RlpA is a bacterial enzyme that cuts the glycan strands of the cell wall. The site bound here is a short strand and several neighbouring loops, and the binder is an antibody Fv. All structures and binding effects below are computed, and none is measured.

The target: MSHMRIYWLFAALALLSACSLQPSGTDSSISGQASWYGAYHHGKKTANGERFNQNALTAAHRTLAFGSKVKVTNTLNNKSVTVRINDRGPYSKGRIIDLSRAAAKKIDMINSGVVPVRIQVLR

The starting Fv: VH: EVQLQQSGAELVRPGALVKLSCKASGFTFTDYMMHWVKQRPEQGLELIGWIAPFRGKIIYDPKFQDKASITADTSSNTAYLQLSSLTSEDTAVYYCARYTQYALDYWGQGTTLTVSS VL: DIKMTQSPSSMSASLGESVTITCKASRDIINWLSWYQQKPWKSPKTLIYYANRLQDGVPSRFSGSGSGQDYSLTISSLESDDTATYYCLQSLSDIDTFGSGTKLELK

Here is the predicted structure of the unmutated complex.
């Protein structure tokens, strides 16, 4: 019972504050929601000129440079995936990143569609 | 330094059309969403709408859908708010504000619009 | 769309006191709430973002709290410079919604 309560408190703190167990201000960890691209988008051009491949580990972000590697952690289950930024957006409030289907599958977010995440730029 | 410089005060007649501007500097204009906010004298703040200049997405609050037209010119880093069929209800201060990841973090100085017969 | 109910509409308090302003959202906004201060004749200024994160340059006597539908701004150790109108804003939906504002006056 105490271990389950500790996990809940830990997860709740991660959702409520990017700075609780987050890296220091120099790590530039960012919290928000992620969603993922539907199949309709497969084969369409992304903002960097590539064709979107739902099976590649890629994502959209509003301001990160194309080619940036980003670790995306689903804070509900602590699963992570590293993606390459090749697109812009999302331009919807509350969301900070849109994942490829393959990336969304790796962090078990396909069925929920939208999950809280923490993102960290790796390089 | 991030700056949002708005156009000067306007005094116009009912039924007229006006176009207000908000020139951005000190940041990559296409990376951010730009909001327009109305404040009537001694009243609260209300959203008119916003534009994401990169792909031209525009959102309006439904009560401004037939009143306002929001555009942006990425070559001049300027957002525009056009208001049509002006009435005394349109007398207000109009703010532009930059939306970052979580909030409106920089605001223009406001443009006072007076609609007077 | 998401309605924001802000209270109180106005309040008076003395220097050095602590006050709390509340905003209630019509649904869970998962901390997509920000707080603004507007002094007479001035543009709004950002105080708090993501429910409880302090904007750079804002004194630590300002703090935000809450989750779900219920959020608060607390101003501790009131100073005369804190005379202003305060607004909350939800930004979970594409149609952002301001609270109606709270006018704070110092006695």
């Amino acid at each position: 019972m105490s271990h389950m309560r500790i996990y809940w408190l830990f997860a709740a703190l991660a959702l409520l504050s990017a700075c609780s167990l987050q890296p220091s201000g120099t790590d530039s960890s960012i919290s928000g929601q992620a969603s993922w691209y539907g199949a309709y988008h497969h084969g369409k051009k992304t903002a960097n000129g590539e064709r979107f491949n739902q099976n590649a580990l890629t994502a959209a972000h509003r301001t990160l440079a194309f080619g940036s590697k980003v670790k995306v952690t689903n804070t509900l289950n602590n699963k992570s995936v590293t993606v390459r930024i090749n697109d812009r957006g999302p331009y919807s409030k509350g969301r900070i990143i849109d994942l490829s289907r393959a990336a969304a599958k790796k962090i078990d977010m396909i069925n929920s569609g939208v999950v809280p995440v923490r993102i960290q730029v790796l390089r | 330094e991030v700056q949002l410089q708005q156009s000067g005060a306007e005094l116009v007649r009912p039924g007229a059309l006006v176009k207000l501007s908000c020139k951005a500097s000190g940041f990559t204009f296409t990376d951010y969403m730009m909001h327009w906010v109305k404040q009537r004298p001694e009243q609260g703040l209300e959203l008119i709408g916003w534009i994401a200049p990169f792909r031209g997405k525009i959102i309006y609050d439904p009560k401004f859908q037939d009143k306002a037209s929001i555009t942006a010119d990425t070559s001049s880093n300027t957002a525009y708010l056009q208001l049509s069929s002006l009435t005394s209800e349109d007398t207000a201060v109009y703010y532009c504000a930059r939306y970052t990841q979580y909030a409106l973090d920089y605001w223009g100085q406001g443009t006072t619009l007076t609609v007077s017969s | 769309d998401i309605k924001m109910t802000q209270s109180p509409s106005s309040m008076s308090a003395s220097l050095g006191e602590s006050v709390t302003i509340t905003c209630k959202a019509s649904r869970d906004i998962i901390n997509w709430l920000s707080w603004y201060q507007q002094k007479p004749w001035k543009s709004p200024k950002t105080l708090i973002y993501y429910a409880n994160r302090l904007q750079d340059g804002v004194p630590s006597r300002f703090s935000g709290s809450g989750s779900g539908q219920d959020y608060s701004l607390t101003i501790s150790s009131l100073e005369s410079d804190d005379t202003a109108t305060y607004y909350c804003l939800q930004s979970l939906s594409d149609i952002d919604t301001f609270g109606s504002g709270t006018k704070l006056e110092l006695k």

The strand spans target I30 to Q33, while the loops supply R62, T63, D87, R88 and Y91 to G94, among others. Binder residues are labelled VH or VL and numbered sequentially along each chain. Each design is compared with the working design, the best so far.

The first design makes the edit VH Y102→N, where the CDR-H3 tyrosine only grazes target I30. The prediction classes it as affinity-neutral, so it is not kept. Asparagine grazes I30 too, and VH D31 gains contact with target R88. In this pose the ring seems to contribute little.

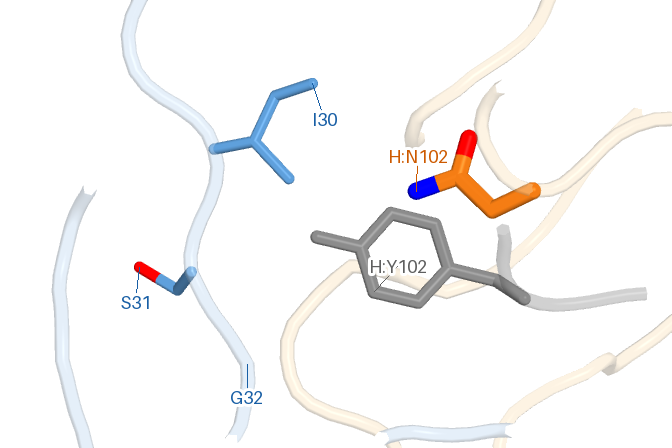
VH Y102→N beside target I30, S31 and G32, with the old side chain gray, the new one orange and the target blue. These views use one predicted model apiece and draw its polar contacts as dashes; the discussion ignores those that don't recur across predictions.

Next come VH W50→Y and VL S91→M together. The tryptophan rests against target K93, and the serine lightly touches K93 and G94. The pair renders the binder far less potent in the model. No reliable pose emerges, and either a smaller ring or a bulkier neighbour could disturb the fit around K93.

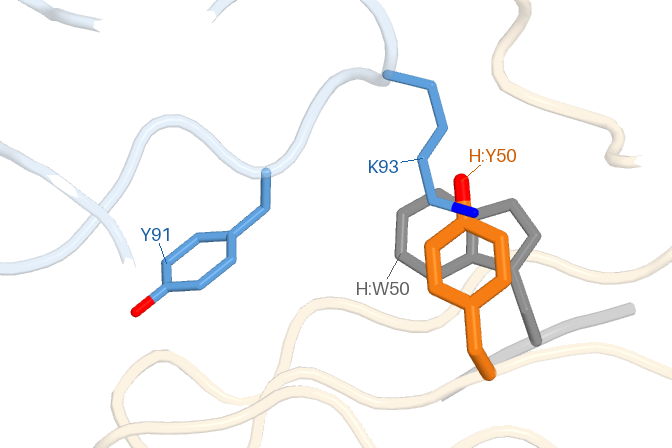
VH W50→Y with target Y91 and K93.

VL D94→M replaces an aspartate that lies against target S92 and hydrogen-bonds to the K93 backbone. The binder is predicted to be much less sticky. Its placement is uncertain, but methionine is a poor hydrogen-bond acceptor and probably cannot replace that backbone link.

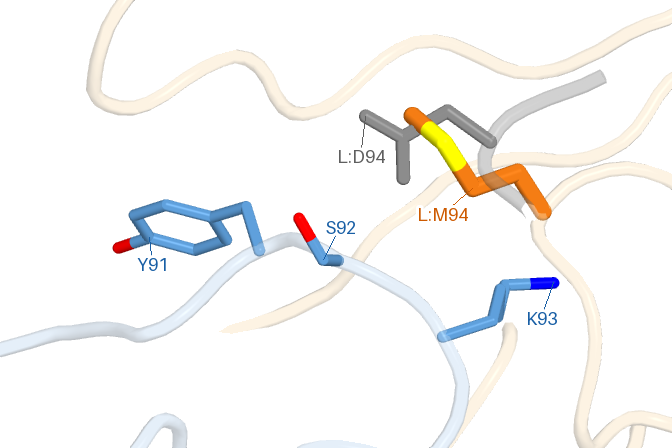
VL D94→M with target Y91, S92 and K93.

VH K57→V edits a lysine that lies along target Y91 and hydrogen-bonds to both its backbone and S92. As a result, computed affinity decreases. The model cannot place this variant with confidence, though valine is short and has no side-chain donor to make either bond.

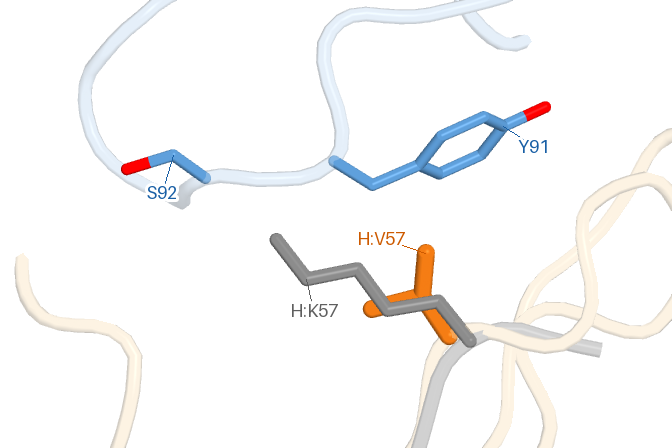
VH K57→V with target Y91 and S92.

VH M33→Y changes a methionine nestled among target R62, Y91 and K93. Carrying it, the Fv is predicted to be a weaker binder than the working design. With no dependable pose, one guess is that a rigid ring fits this shared space less well than a flexible chain.

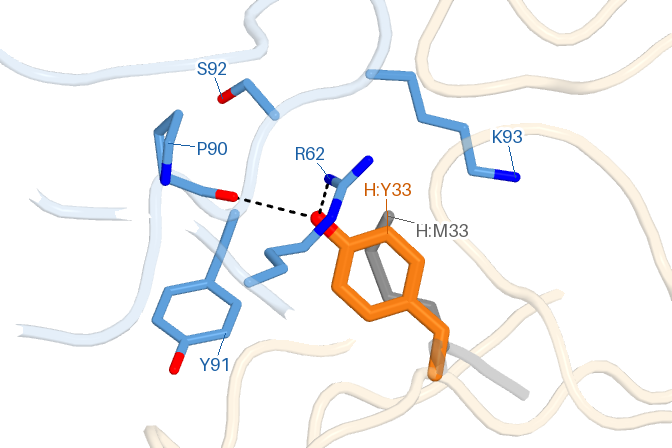
VH M33→Y with target R62, P90, Y91, S92 and K93.

VL D96→A removes an aspartate that forms a salt bridge with target K93. In predicted binding, the result is on par with the working design, which stays unchanged. Alanine now packs against K93, as do VH H35 and VL S91, while VH M33 and W50 lose that contact. This repacking may offset the missing charge.

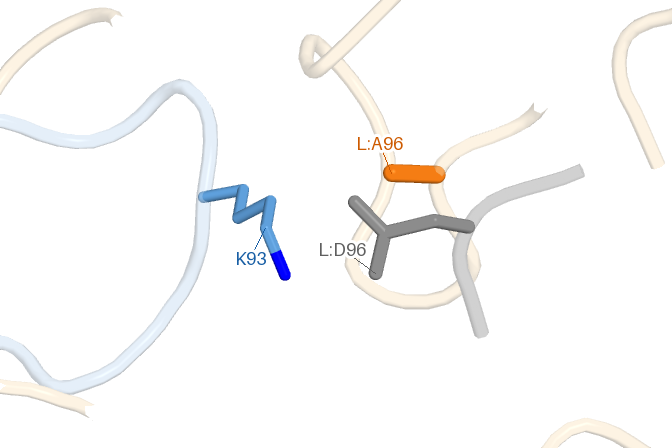
VL D96→A with target K93.

VH H35→M swaps out a histidine that hydrogen-bonds to target K93. The model classes this edit as affinity-reducing. It offers no trustworthy pose, but a likely cost is that the lysine loses a polar partner.

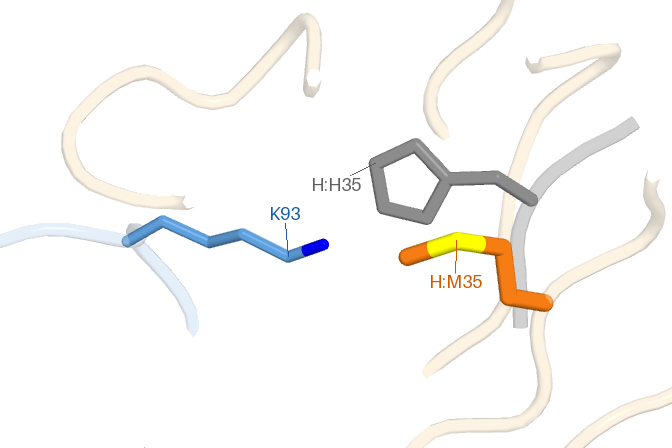
VH H35→M with target K93.

VL S91→L alone edits the serine that brushes target K93 and G94. It renders the binder less potent in the prediction. Again the pose is unresolved. Leucine may crowd the lysine, since a residue that makes little contact can still have little room.

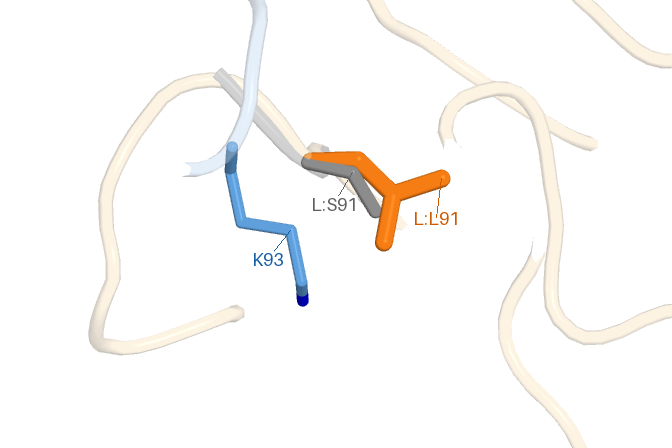
VL S91→L, laid onto the earlier design's pose, with target K93.

VH Q101→L alters a CDR-H3 glutamine that just reaches target R62. The modelled binder becomes stickier, and this is the new working design. Leucine lightly touches target I30, H61 and R62. A nonpolar side chain may suit the neighbourhood of I30 and cost less to remove from water, though such faint contacts explain little.

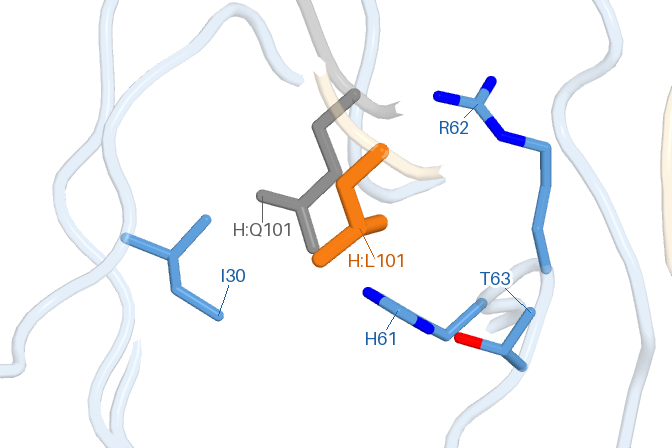
VH Q101→L with target I30, H61, R62 and T63.

The next design combines VL Y50→H with VL D96→G. In the working design, the tyrosine sits against target S31 and the aspartate pairs with K93. Predicted affinity falls sharply, and no convincing pose remains. Alanine was tolerated at VL 96 earlier, so lost charge alone is a doubtful explanation. Glycine's flexibility or the smaller ring at VL 50 could matter.

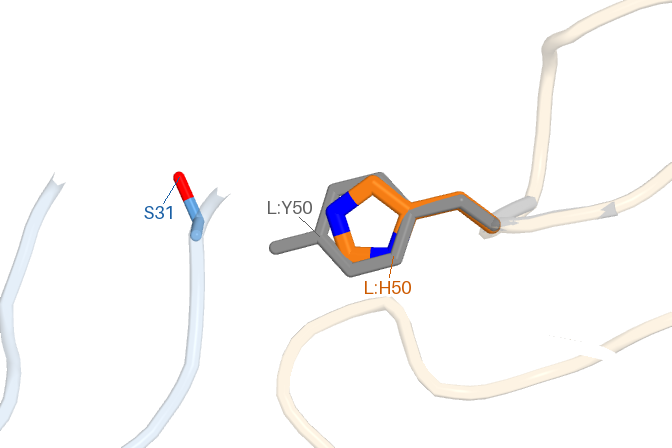
VL Y50→H, laid onto the earlier design's pose, with target S31.

VH D31→S arrives with VH Y102→S. By now the aspartate forms a salt bridge with target R88, while the tyrosine leans on I30 and hydrogen-bonds to the S31 backbone. With both edits, the Fv is expected to be a far weaker binder. VH S31 only skims target R62, T63 and R88, and VH S102 makes no lasting contact. VL Y50 takes over the tyrosine's contacts, apparently without making up for two shortened side chains.

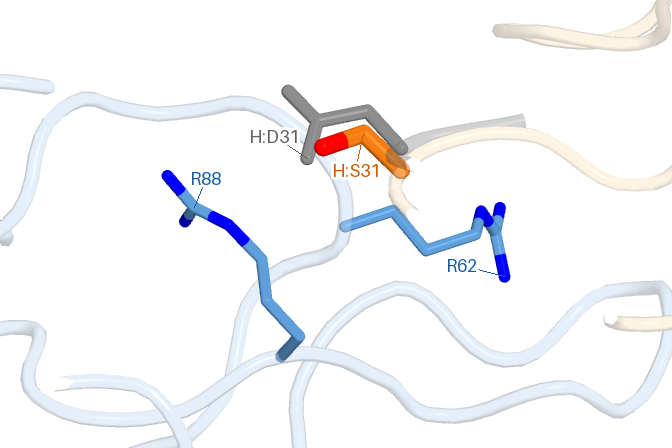
VH D31→S with target R62 and R88.

VH L101→F is paired with VL Y50→G. The leucine brushes target I30, H61 and R62, and the tyrosine covers S31. This design is predicted to be far inferior to the working design. Phenylalanine settles against target H61, R62 and I96, while glycine loses touch with the target. Uncovering the strand may outweigh the new packing, or the larger ring may itself be unwelcome.

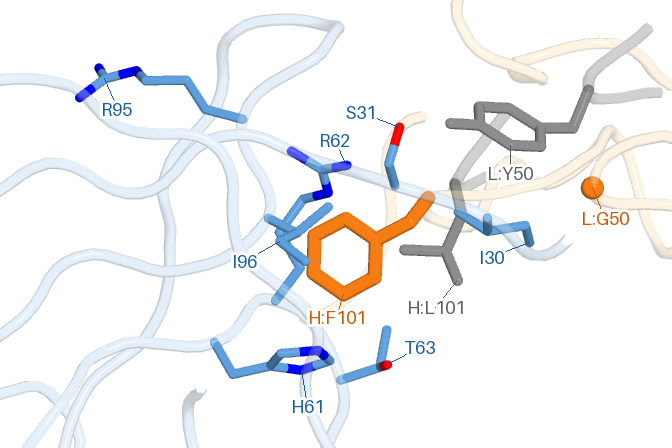
VH L101→F and VL Y50→G with target I30, S31, H61, R62, T63, R95 and I96.

VH Y99→F and VL D94→Y both edit neighbours of target K93: the tyrosine presses against it, and the aspartate bonds to its backbone. The computed verdict is strongly affinity-reducing, with no settled pose. Losing the aspartate would fit the earlier methionine result, but the missing hydroxyl at VH 99 could also contribute.

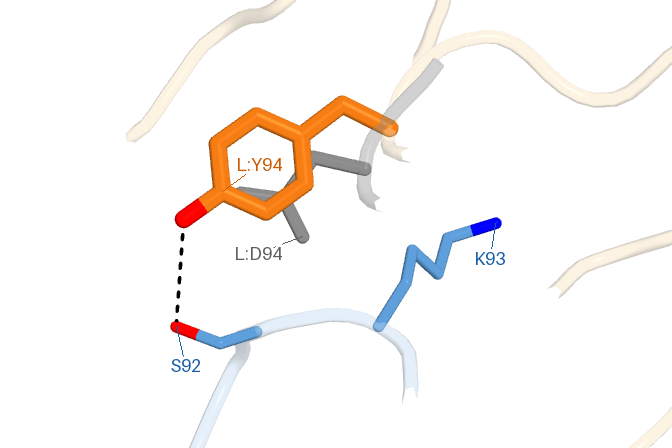
VL D94→Y with target S92 and K93.

VL N52→S comes with VL S91→W. The asparagine has no persistent target contact, and the serine sits at the edge of target K93 and G94. Together the edits render the modelled binder far less potent and leave its position unclear. Every larger residue tried at VL 91 appears in a weaker design, which suggests crowding, although only leucine was tested alone.

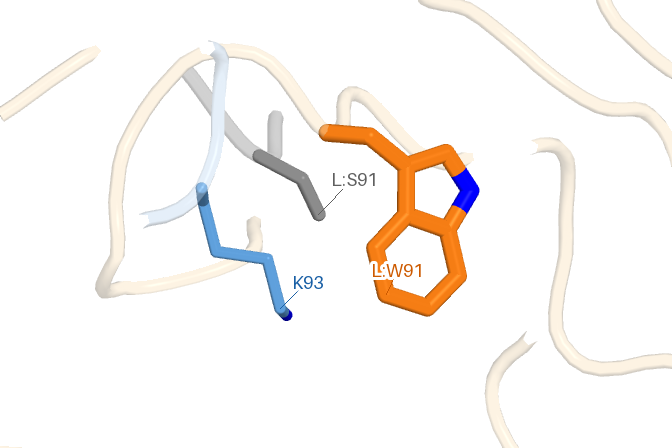
VL S91→W with target K93.

VH D31→L and VH T100→H replace the aspartate paired with target R88 and a threonine that grazes R62. The binder is predicted to be stickier, and both edits join VH L101 in the working design. VH L31 lies against target T63 and R88, VH H100 brushes T63, and VL I30 gains contact with target Q33. Packing against arginine's long side chain may substitute for a salt bridge, but neither edit can be credited separately.

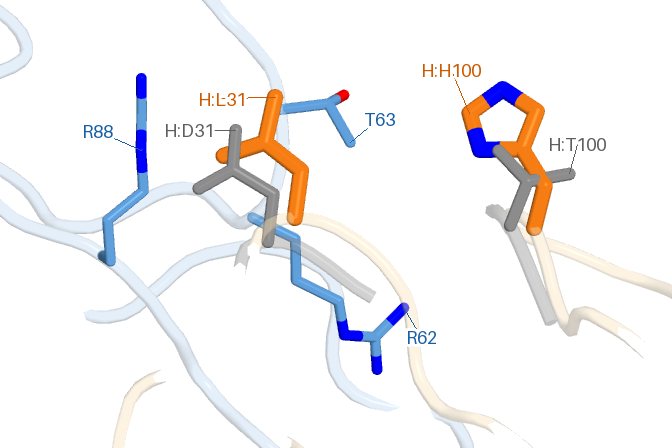
VH D31→L and T100→H with target R62, T63 and R88.

VL W32→F shrinks a ring that rests on target G94 and I96. Computed affinity holds, and the working design keeps its tryptophan. Phenylalanine retains G94 and trades I96 for target G32. Glycines leave their backbone exposed, so either flat ring can plausibly lie there.

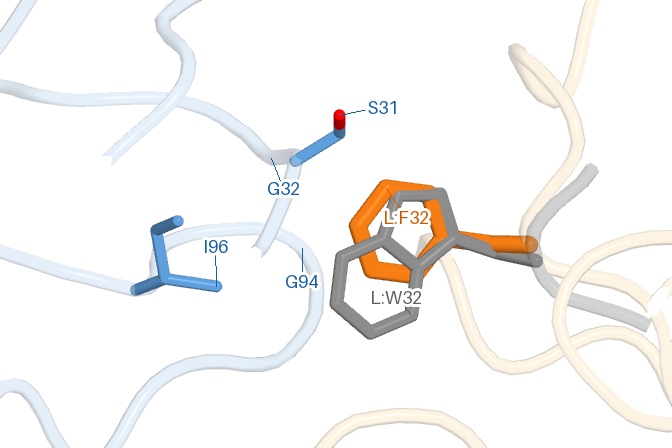
VL W32→F with target S31, G32, G94 and I96.

VH Y102→S on its own removes the tyrosine that contacts target I30 and the S31 backbone. Carrying it, the Fv is a weaker binder in the prediction. Serine has no steady contact, VL W32 and Y50 pick up the strand, and VH L31 loses target T63. Asparagine was tolerated when this position hardly touched the target, so the ring's value probably depends on the surrounding design.

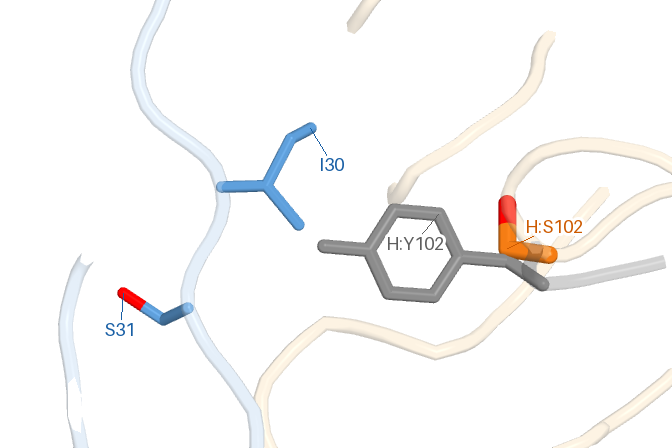
VH Y102→S with target I30 and S31.

The best design overall carries VH D31→L, T100→H and Q101→L. It is predicted to bind far better than the start, with moderate confidence in the modelled interface.

Its sequence: VH: EVQLQQSGAELVRPGALVKLSCKASGFTFTLYMMHWVKQRPEQGLELIGWIAPFRGKIIYDPKFQDKASITADTSSNTAYLQLSSLTSEDTAVYYCARYHLYALDYWGQGTTLTVSS VL: DIKMTQSPSSMSASLGESVTITCKASRDIINWLSWYQQKPWKSPKTLIYYANRLQDGVPSRFSGSGSGQDYSLTISSLESDDTATYYCLQSLSDIDTFGSGTKLELK

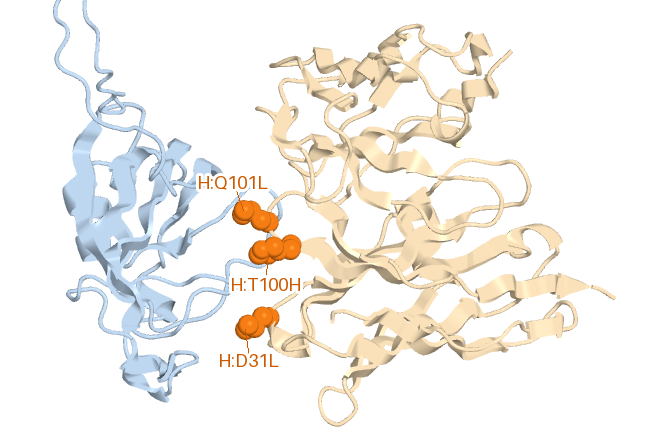
The whole final complex, with the target pale blue, the binder pale orange and the side chains that differ from the start as orange spheres.

The predictions favor a binder that keeps a close fit around target Y91 to K93. That means flexible methionine at VH 33, hydrogen-bonding side chains at VH H35, VH K57 and VL D94, and a small residue at VL 91. Aromatic VH W50 and Y99 also flank K93, and VH F54 and R55 engage target R88 and D87, though none of these four is tested alone. The salt bridge from VL D96 appears replaceable by packing.

Toward the edges, the favored design has leucine at VH 101 against target I30, and leucine at VH 31 with histidine at VH 100 near target T63. It keeps tyrosines at VH 102 and VL 50 on the strand, and either tryptophan or phenylalanine serves at VL 32. The predictions argue against adding bulk beside K93, trading that loop's hydrogen bonds for nonpolar side chains, and stripping away the rings that cover the strand.